Q: The target is a hemoglobin-like oxygen-binding protein from Gammaproteobacteria.

Target sequence: MSRVNQKSAKSKPASLYEMIGGEQTTTALCQRFYDIMEQDPKAAELRAIHSQDLSTTRQKFLEFMTGWLGGPPLYEQKYGHPRLRARHLHVKVDELMISQWLYCMSRALEESVTDYQLRQVIWNNLQPLARHMKNH

Starting minibinder: LNLMQLILVLEIYLLRLADPKSSEEEKKEYIEAIIFTLEEIEKFGGENPFYWYDDYDDDGGDNDDIFL

Computed backbone of the complex, before any changes:
Amino acid sequence: MSRVNQKSAKSKPASLYEMIGGEQTTTALCQRFYDIMEQDPKAAELRAIHSQDLSTTRQKFLEFMTGWLGGPPLYEQKYGHPRLRARHLHVKVDELMISQWLYCMSRALEESVTDYQLRQVIWNNLQPLARHMKNH
Amino acid sequence: LNLMQLILVLEIYLLRLADPKSSEEEKKEYIEAIIFTLEEIEKFGGENPFYWYDDYDDDGGDNDDIFL
């Protein structure tokens, strides 16, 4: 095989998805996020605005987060642009909902993403995304 | 990687470069990765770094429940 490809092969930066552990870690993160939302009374109000059956919700979130982290753009391939703000206009998203969402995500990150620096970047960039959904 | 995903990667390498536990050899690697990532970011002259924030408000189309 060509030695020249060593230079070309190193030119692409690893995505955050790859850095945290790819599909396995991303799946664990998303599963844990929703498990916390279903089970922890600190997220009871957030749970209440979601469907009783979370199976489709869980799958869409995993597909979205996979792409957001730099993995395959699974959500966009199936559905196009996520249109996150538009999709939340029919529910009341206030400070309480955002705080409970961030609570669930902080707990899921701590359990699923062991590298502190990777957690910090994810956390810092998900906070403004969550706040963007605020409509009340 | 799109532009926002490259920015996430850039942030990681900046944190690693600033980490006092990083060795001098690791710092050299992080600097090289930062430069590469900035060069990749420069190639996205047309893409909006606010992709996730600049979504189109649309009352029609999807009836799916929220997933965030």

All structures and outcomes here are computed predictions, not measurements.

What does the first step, L1M, do?

A: Binder L1, just ahead of the first helix, lies against target S15 and G70. With methionine the modelled interface improves, and L1M is carried forward. M1 touches only S15, so the contacts do not explain the gain.

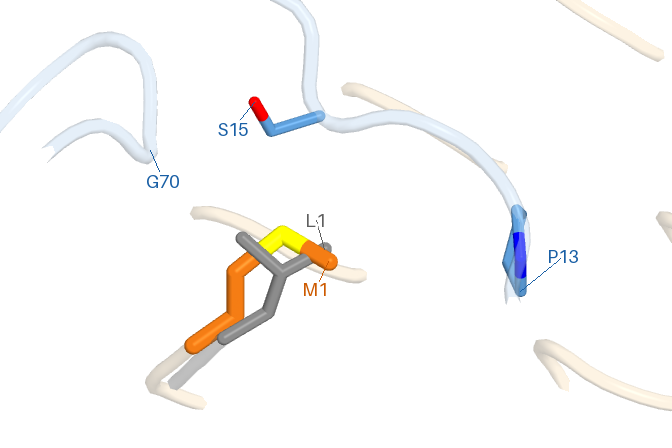
L1M, with the old side chain in gray, the new one in orange, and target P13, S15 and G70 in blue. These views use one predicted model apiece and draw its polar contacts as dashes; the text counts only contacts that most of the models share.

Q: What about L8M/W52Y?

A: Binder L8, in the first helix, sits among target L16, W68, V121 and N125, while loop residue W52 meets target F64, G67, W68 and P82. The pair is superior by the score, and both substitutions stay. M8 keeps the same partners; Y52 retains P82 and hydrogen-bonds to target E76. Flexible methionine may fit better, or the new hydroxyl may help, but neither is tested alone.

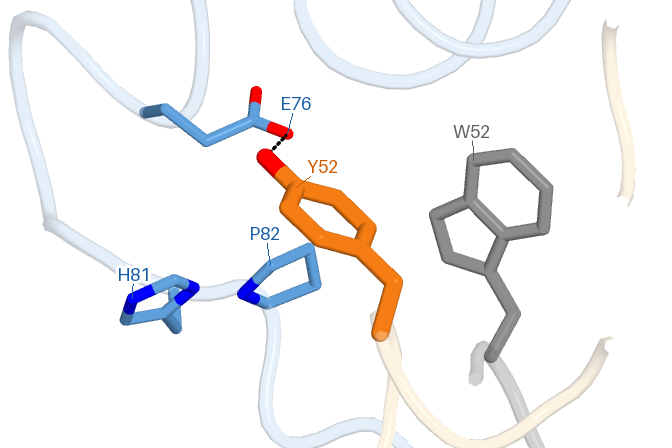
W52Y near target E76, H81 and P82, with the old binder laid onto the new pose.

Q: How does Q5F/R16Q fare?

A: Both are in the binder's first helix. Q5 hydrogen-bonds to the backbone of target G67 and touches G70; R16 forms a salt bridge with target D115 and a hydrogen bond with Q117. The modelled interface deteriorates sharply, and the pair is dropped. F5 keeps only G70, and Q16 has no stable partner. The lost polar bonds probably matter, though each position's share is unclear.

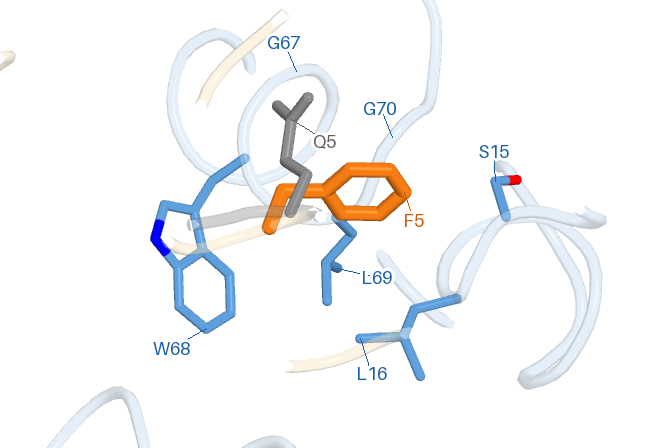
Q5F beside target G67, W68, L69 and G70.

Q: And E11S/D19T/Y52H?

A: Binder E11, in the first helix, touches target V121 and hydrogen-bonds to N125. Loop residues D19 and Y52 bond to target Q117 and E76, respectively. The predicted effect is strongly negative, so none is kept. H52 still bonds to E76, but S11 and T19 lose their hydrogen bonds, and binder R16 lets go of target D115 and Q117. Shorter side chains may fail to reach, though no single substitution can be blamed.

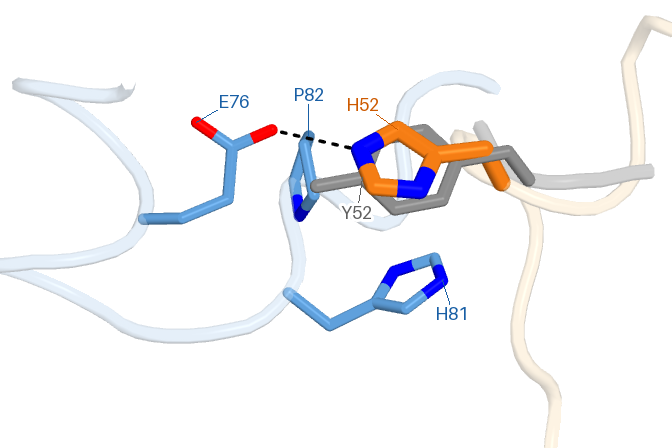
Y52H with target E76, H81 and P82.

Q: What happens with F36Q/N63D?

A: Binder F36, in the second helix, lies along target K10 through P13, and tail residue N63 touches target H90. The predicted effect is neutral, and the best design so far stands. Q36 only grazes target S11 and P13, and D63 has no lasting contact, suggesting that the old contacts contribute little.

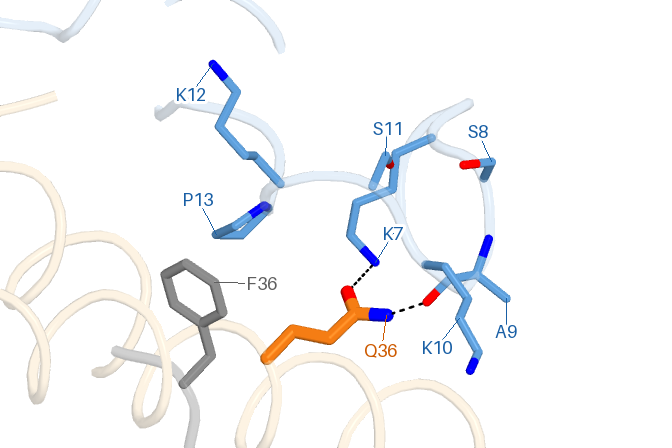
F36Q alongside target K7 through P13.

Q: What does F36D/D58P give?

A: Binder F36 again starts against target K10 through P13, while loop residue D58 has no regular partner. The variant is about level by the score and is not adopted. D36 forms a salt bridge with target K10, and P58 brushes target R83. This target loop seems to tolerate very different chemistry at binder position 36.

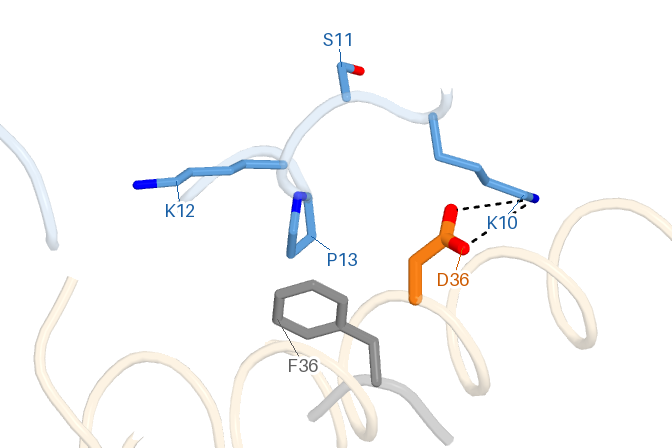
F36D next to target K10, S11, K12 and P13.

Q: How about Q5G/R16A?

A: Binder Q5 bonds to the backbone of target G67, and R16 to target D115 and Q117. This pair is inferior by the score and is set aside. G5 only skims target W68 and G70, and A16 has no steady contact. Both lack the polar groups for the old bonds, and glycine may also loosen the helix.

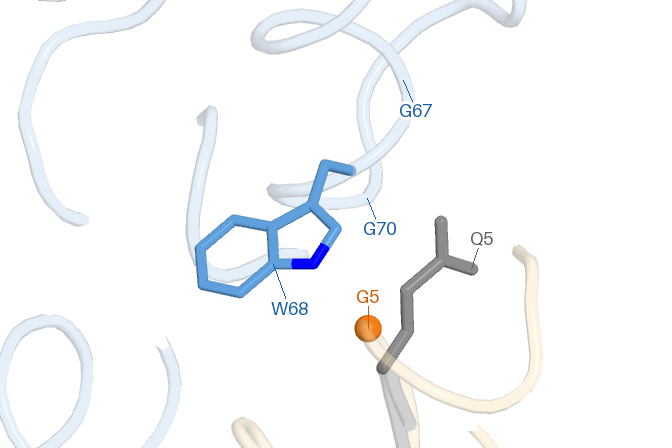
Q5G near target G67, W68 and G70.

Q: And Q5T alone?

A: It replaces the binder glutamine that bonds to target G67 and touches G70. The modelled interface deteriorates, so Q5 stays. T5 bonds to the backbone of target W68 instead, while binder R16 and D19 lose their bonds to the target's D115/Q117 patch. Short, branched threonine may shift how the whole helix sits.

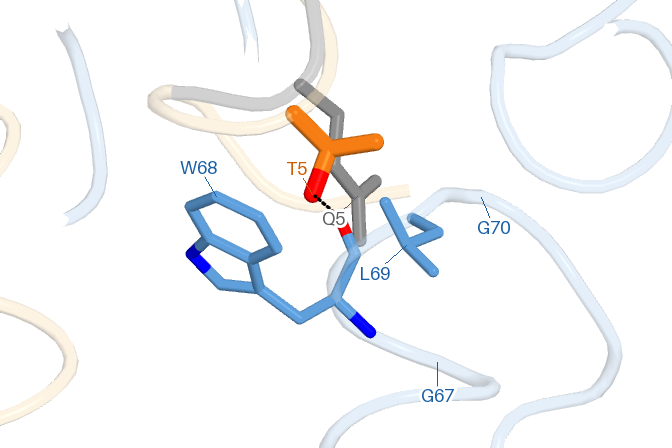
Q5T with target G67, W68, L69 and G70.

Q: What comes of D54Q?

A: Binder loop residue D54 touches target R85 and hydrogen-bonds to H132. The modelled interface is about as good as before, and the substitution is left out. Q54 makes only glancing contact with target H81 and R83, so the aspartate's contacts appear dispensable.

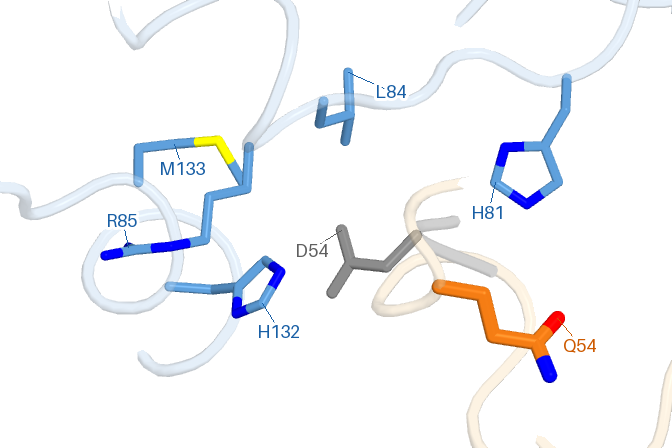
D54Q among target H81, L84, R85, H132 and M133.

Q: What does I12L do?

A: Binder I12, in the first helix, nestles against target M19, Q117, L118 and V121. There is essentially no predicted effect, and the best design so far is unchanged. L12 meets the same residues, so this largely hydrophobic patch seems to accept either shape.

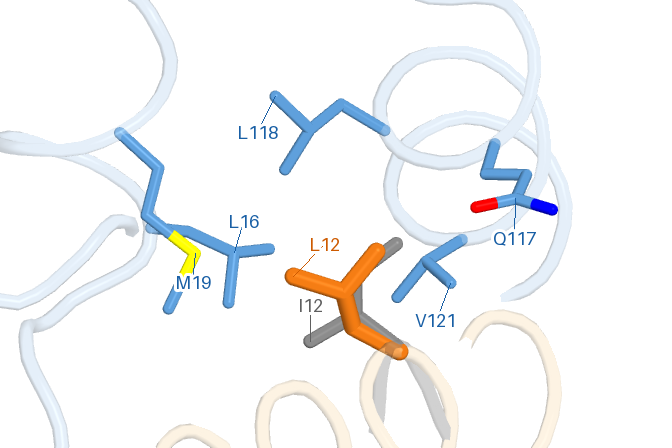
I12L facing target L16, M19, Q117, L118 and V121.

Q: How does L15Y/F67L/L68I turn out?

A: Binder L15, in the first helix, touches target Q117. In the tail, F67 sits among target T57, K60, F61, F64, Y75 and L84, and L68 against target F61, F64, L84 and H88. Their backbones bond to target Y34 and H50, respectively. The predicted effect is negative, and all are discarded. Y15 adds target V121, but the tail moves: L67 meets target I49, H50 and H88, and I68 meets H88 and W101. Leaving the aromatic pocket is a plausible cause, though not an isolated one.

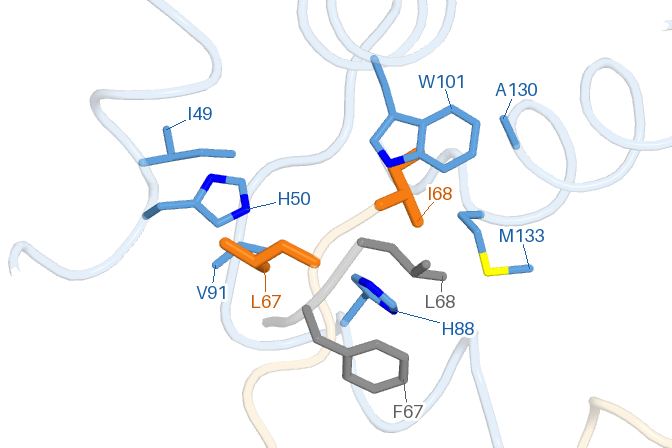
F67L/L68I with target I49, H50, H88, V91 and W101.

Q: And L15K/F50I?

A: Binder L15 touches target Q117, and loop residue F50 covers target P128, L129 and H132. By the score the pair is inferior, so it is not kept. K15 reaches target Q117 and V121, I50 loses P128, and binder R16 loses its bond to Q117. Either the missing ring or a positive charge beside R16 could be responsible.

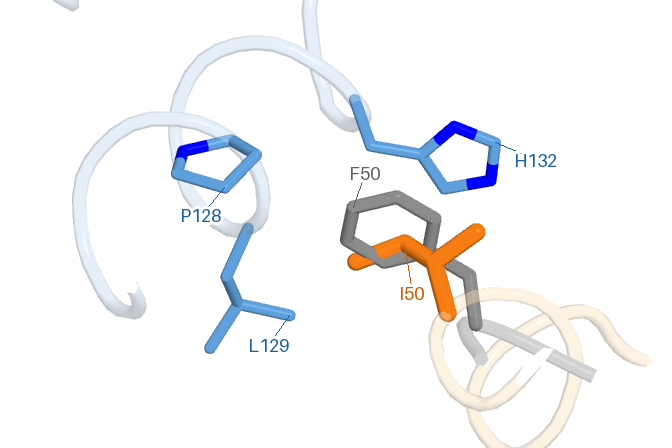
F50I beside target P128, L129 and H132.

Q: What about M4F/I12L/N63D?

A: Binder M4, in the first helix, rests on target W68. I12 meets target M19, Q117, L118 and V121, and N63 touches target H90. The modelled interface improves, making this the best design so far. F4 stays on W68, L12 adds target L16, and D63 has no stable partner. Since I12L alone and N63D alongside F36Q are neutral, aromatic contact between F4 and W68 is a likely contributor, but the substitutions may act together.

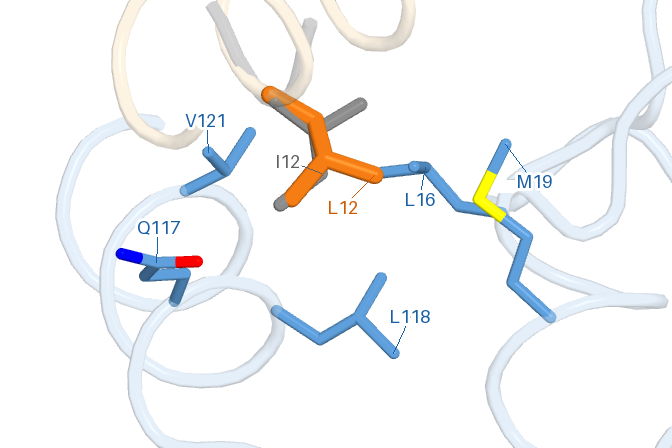
I12L amid target L16, M19, Q117, L118 and V121.

Q: What does F36Q do alone on this design?

A: Binder F36 now contacts target K7, S11, K12 and P13. The designs are roughly equal by the score, and F36 remains. Q36 makes only faint contact with S11 through P13, again suggesting that the ring is optional.

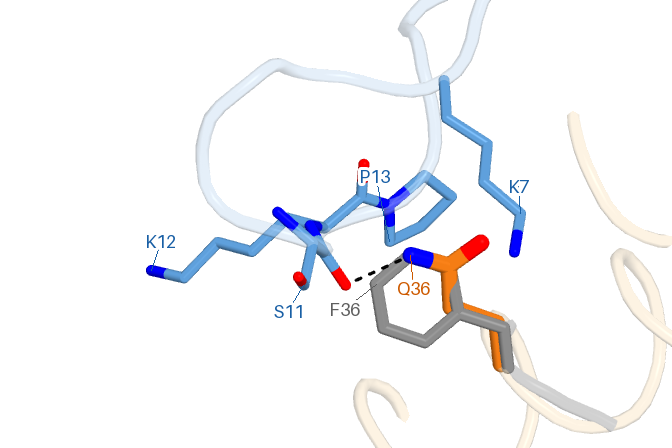
F36Q near target K7, S11, K12 and P13.

Q: How about Y51P/Y53L?

A: In the binder's loop, Y51 hydrogen-bonds to target E76 and H81 and touches P82. Y53 lies on target P128, L129 and H132, bonding to the L129 backbone. The predicted effect is neutral, and neither is adopted. P51 just brushes H81, while L53 keeps L129 and H132, bonding to the latter through its own backbone. New contacts from binder D55 and Y56 may compensate.

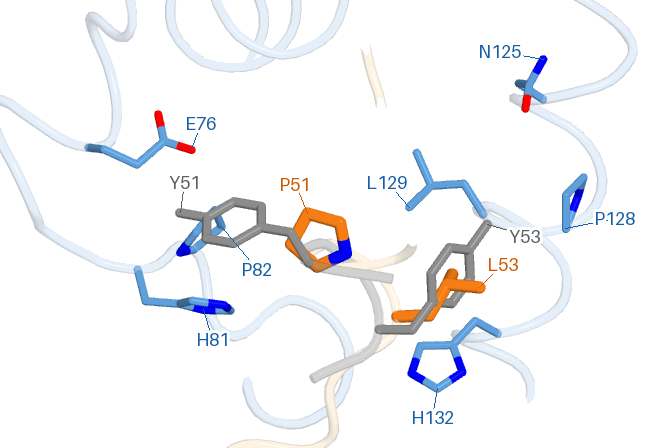
Y51P/Y53L with target E76, H81, P82, P128, L129 and H132.

Q: And Q5N/F36Q?

A: Binder Q5 bonds to the backbone of target G67 and touches W68 and G70; F36 lies along target K7 and S11 through P13. The modelled interface holds about level, so the best design so far stands. N5 bonds to the backbones of both G67 and W68, and Q36 grazes target S8, A9 and P13. Keeping the G67 bond may be why asparagine is tolerated where threonine is not, although the surrounding design also differs.

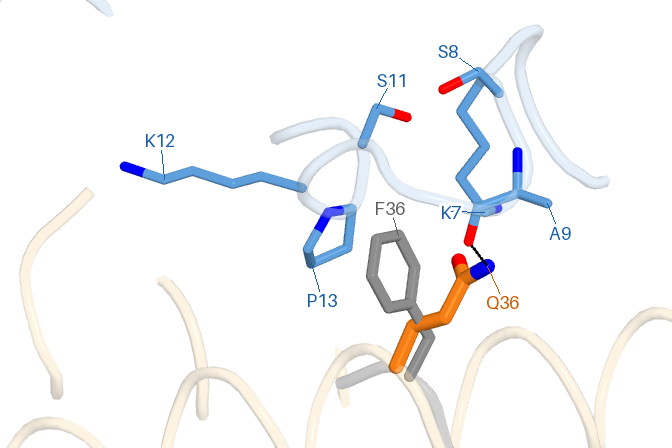
F36Q beside target K7, S8, A9, S11, K12 and P13.

Q: What happens with E11Q?

A: Binder E11 touches target V121 and hydrogen-bonds to N125. The predicted effect is negligible, and E11 is retained. Q11 preserves both contacts, so the negative charge appears unnecessary.

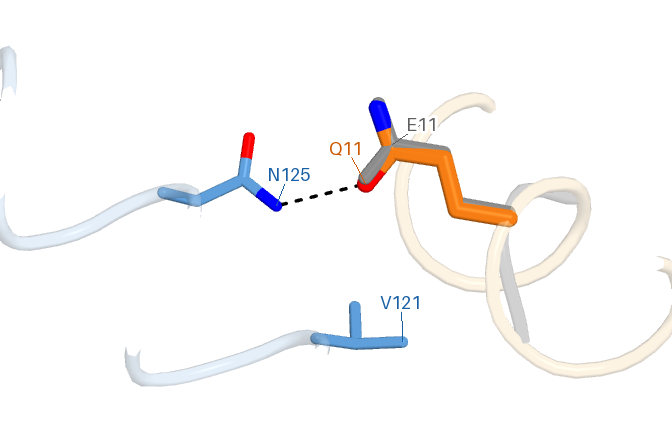
E11Q with target V121 and N125.

Q: Which design is best overall?

A: The one carrying L1M/M4F/L8M/I12L/W52Y/N63D. It is far superior to the start by the score, and its interface is predicted with confidence.

Final sequence: MNLFQLIMVLELYLLRLADPKSSEEEKKEYIEAIIFTLEEIEKFGGENPFYYYDDYDDDGGDDDDIFL

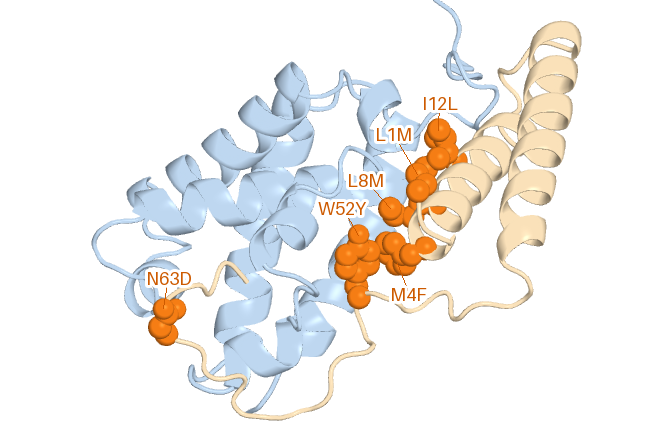
The final complex, with the target in pale blue, the binder in pale orange, and side chains that differ from the start as orange spheres.

Q: What does this target want from a binder?

A: The predictions favor a hydrophobic face on the first helix, with binder F4, M8 and L12 covering target W68, L16, M19, L118 and V121, and methionine at position 1. Around that face they favor polar anchors: an amide at binder position 5 for the backbone of target G67, and probably R16 for target D115, D19 for target Q117, and glutamate or glutamine at 11 for target N125.

Further along, they favor binder F67 in the pocket lined by target F61, F64 and Y75, with L68 beside it, plus F50 and Y52, though this evidence comes from combined substitutions. In the final model Y52 lies against target F64 and W68, so its earlier bond to E76 may not be what matters. Binder positions 36, 51, 53, 54 and 58 tolerate the changes tried.

The predictions argue against removing the amide at position 5 and, less directly, against shortening R16, stripping the hydrogen bonds at 11 and 19, or drawing the tail out of its aromatic pocket.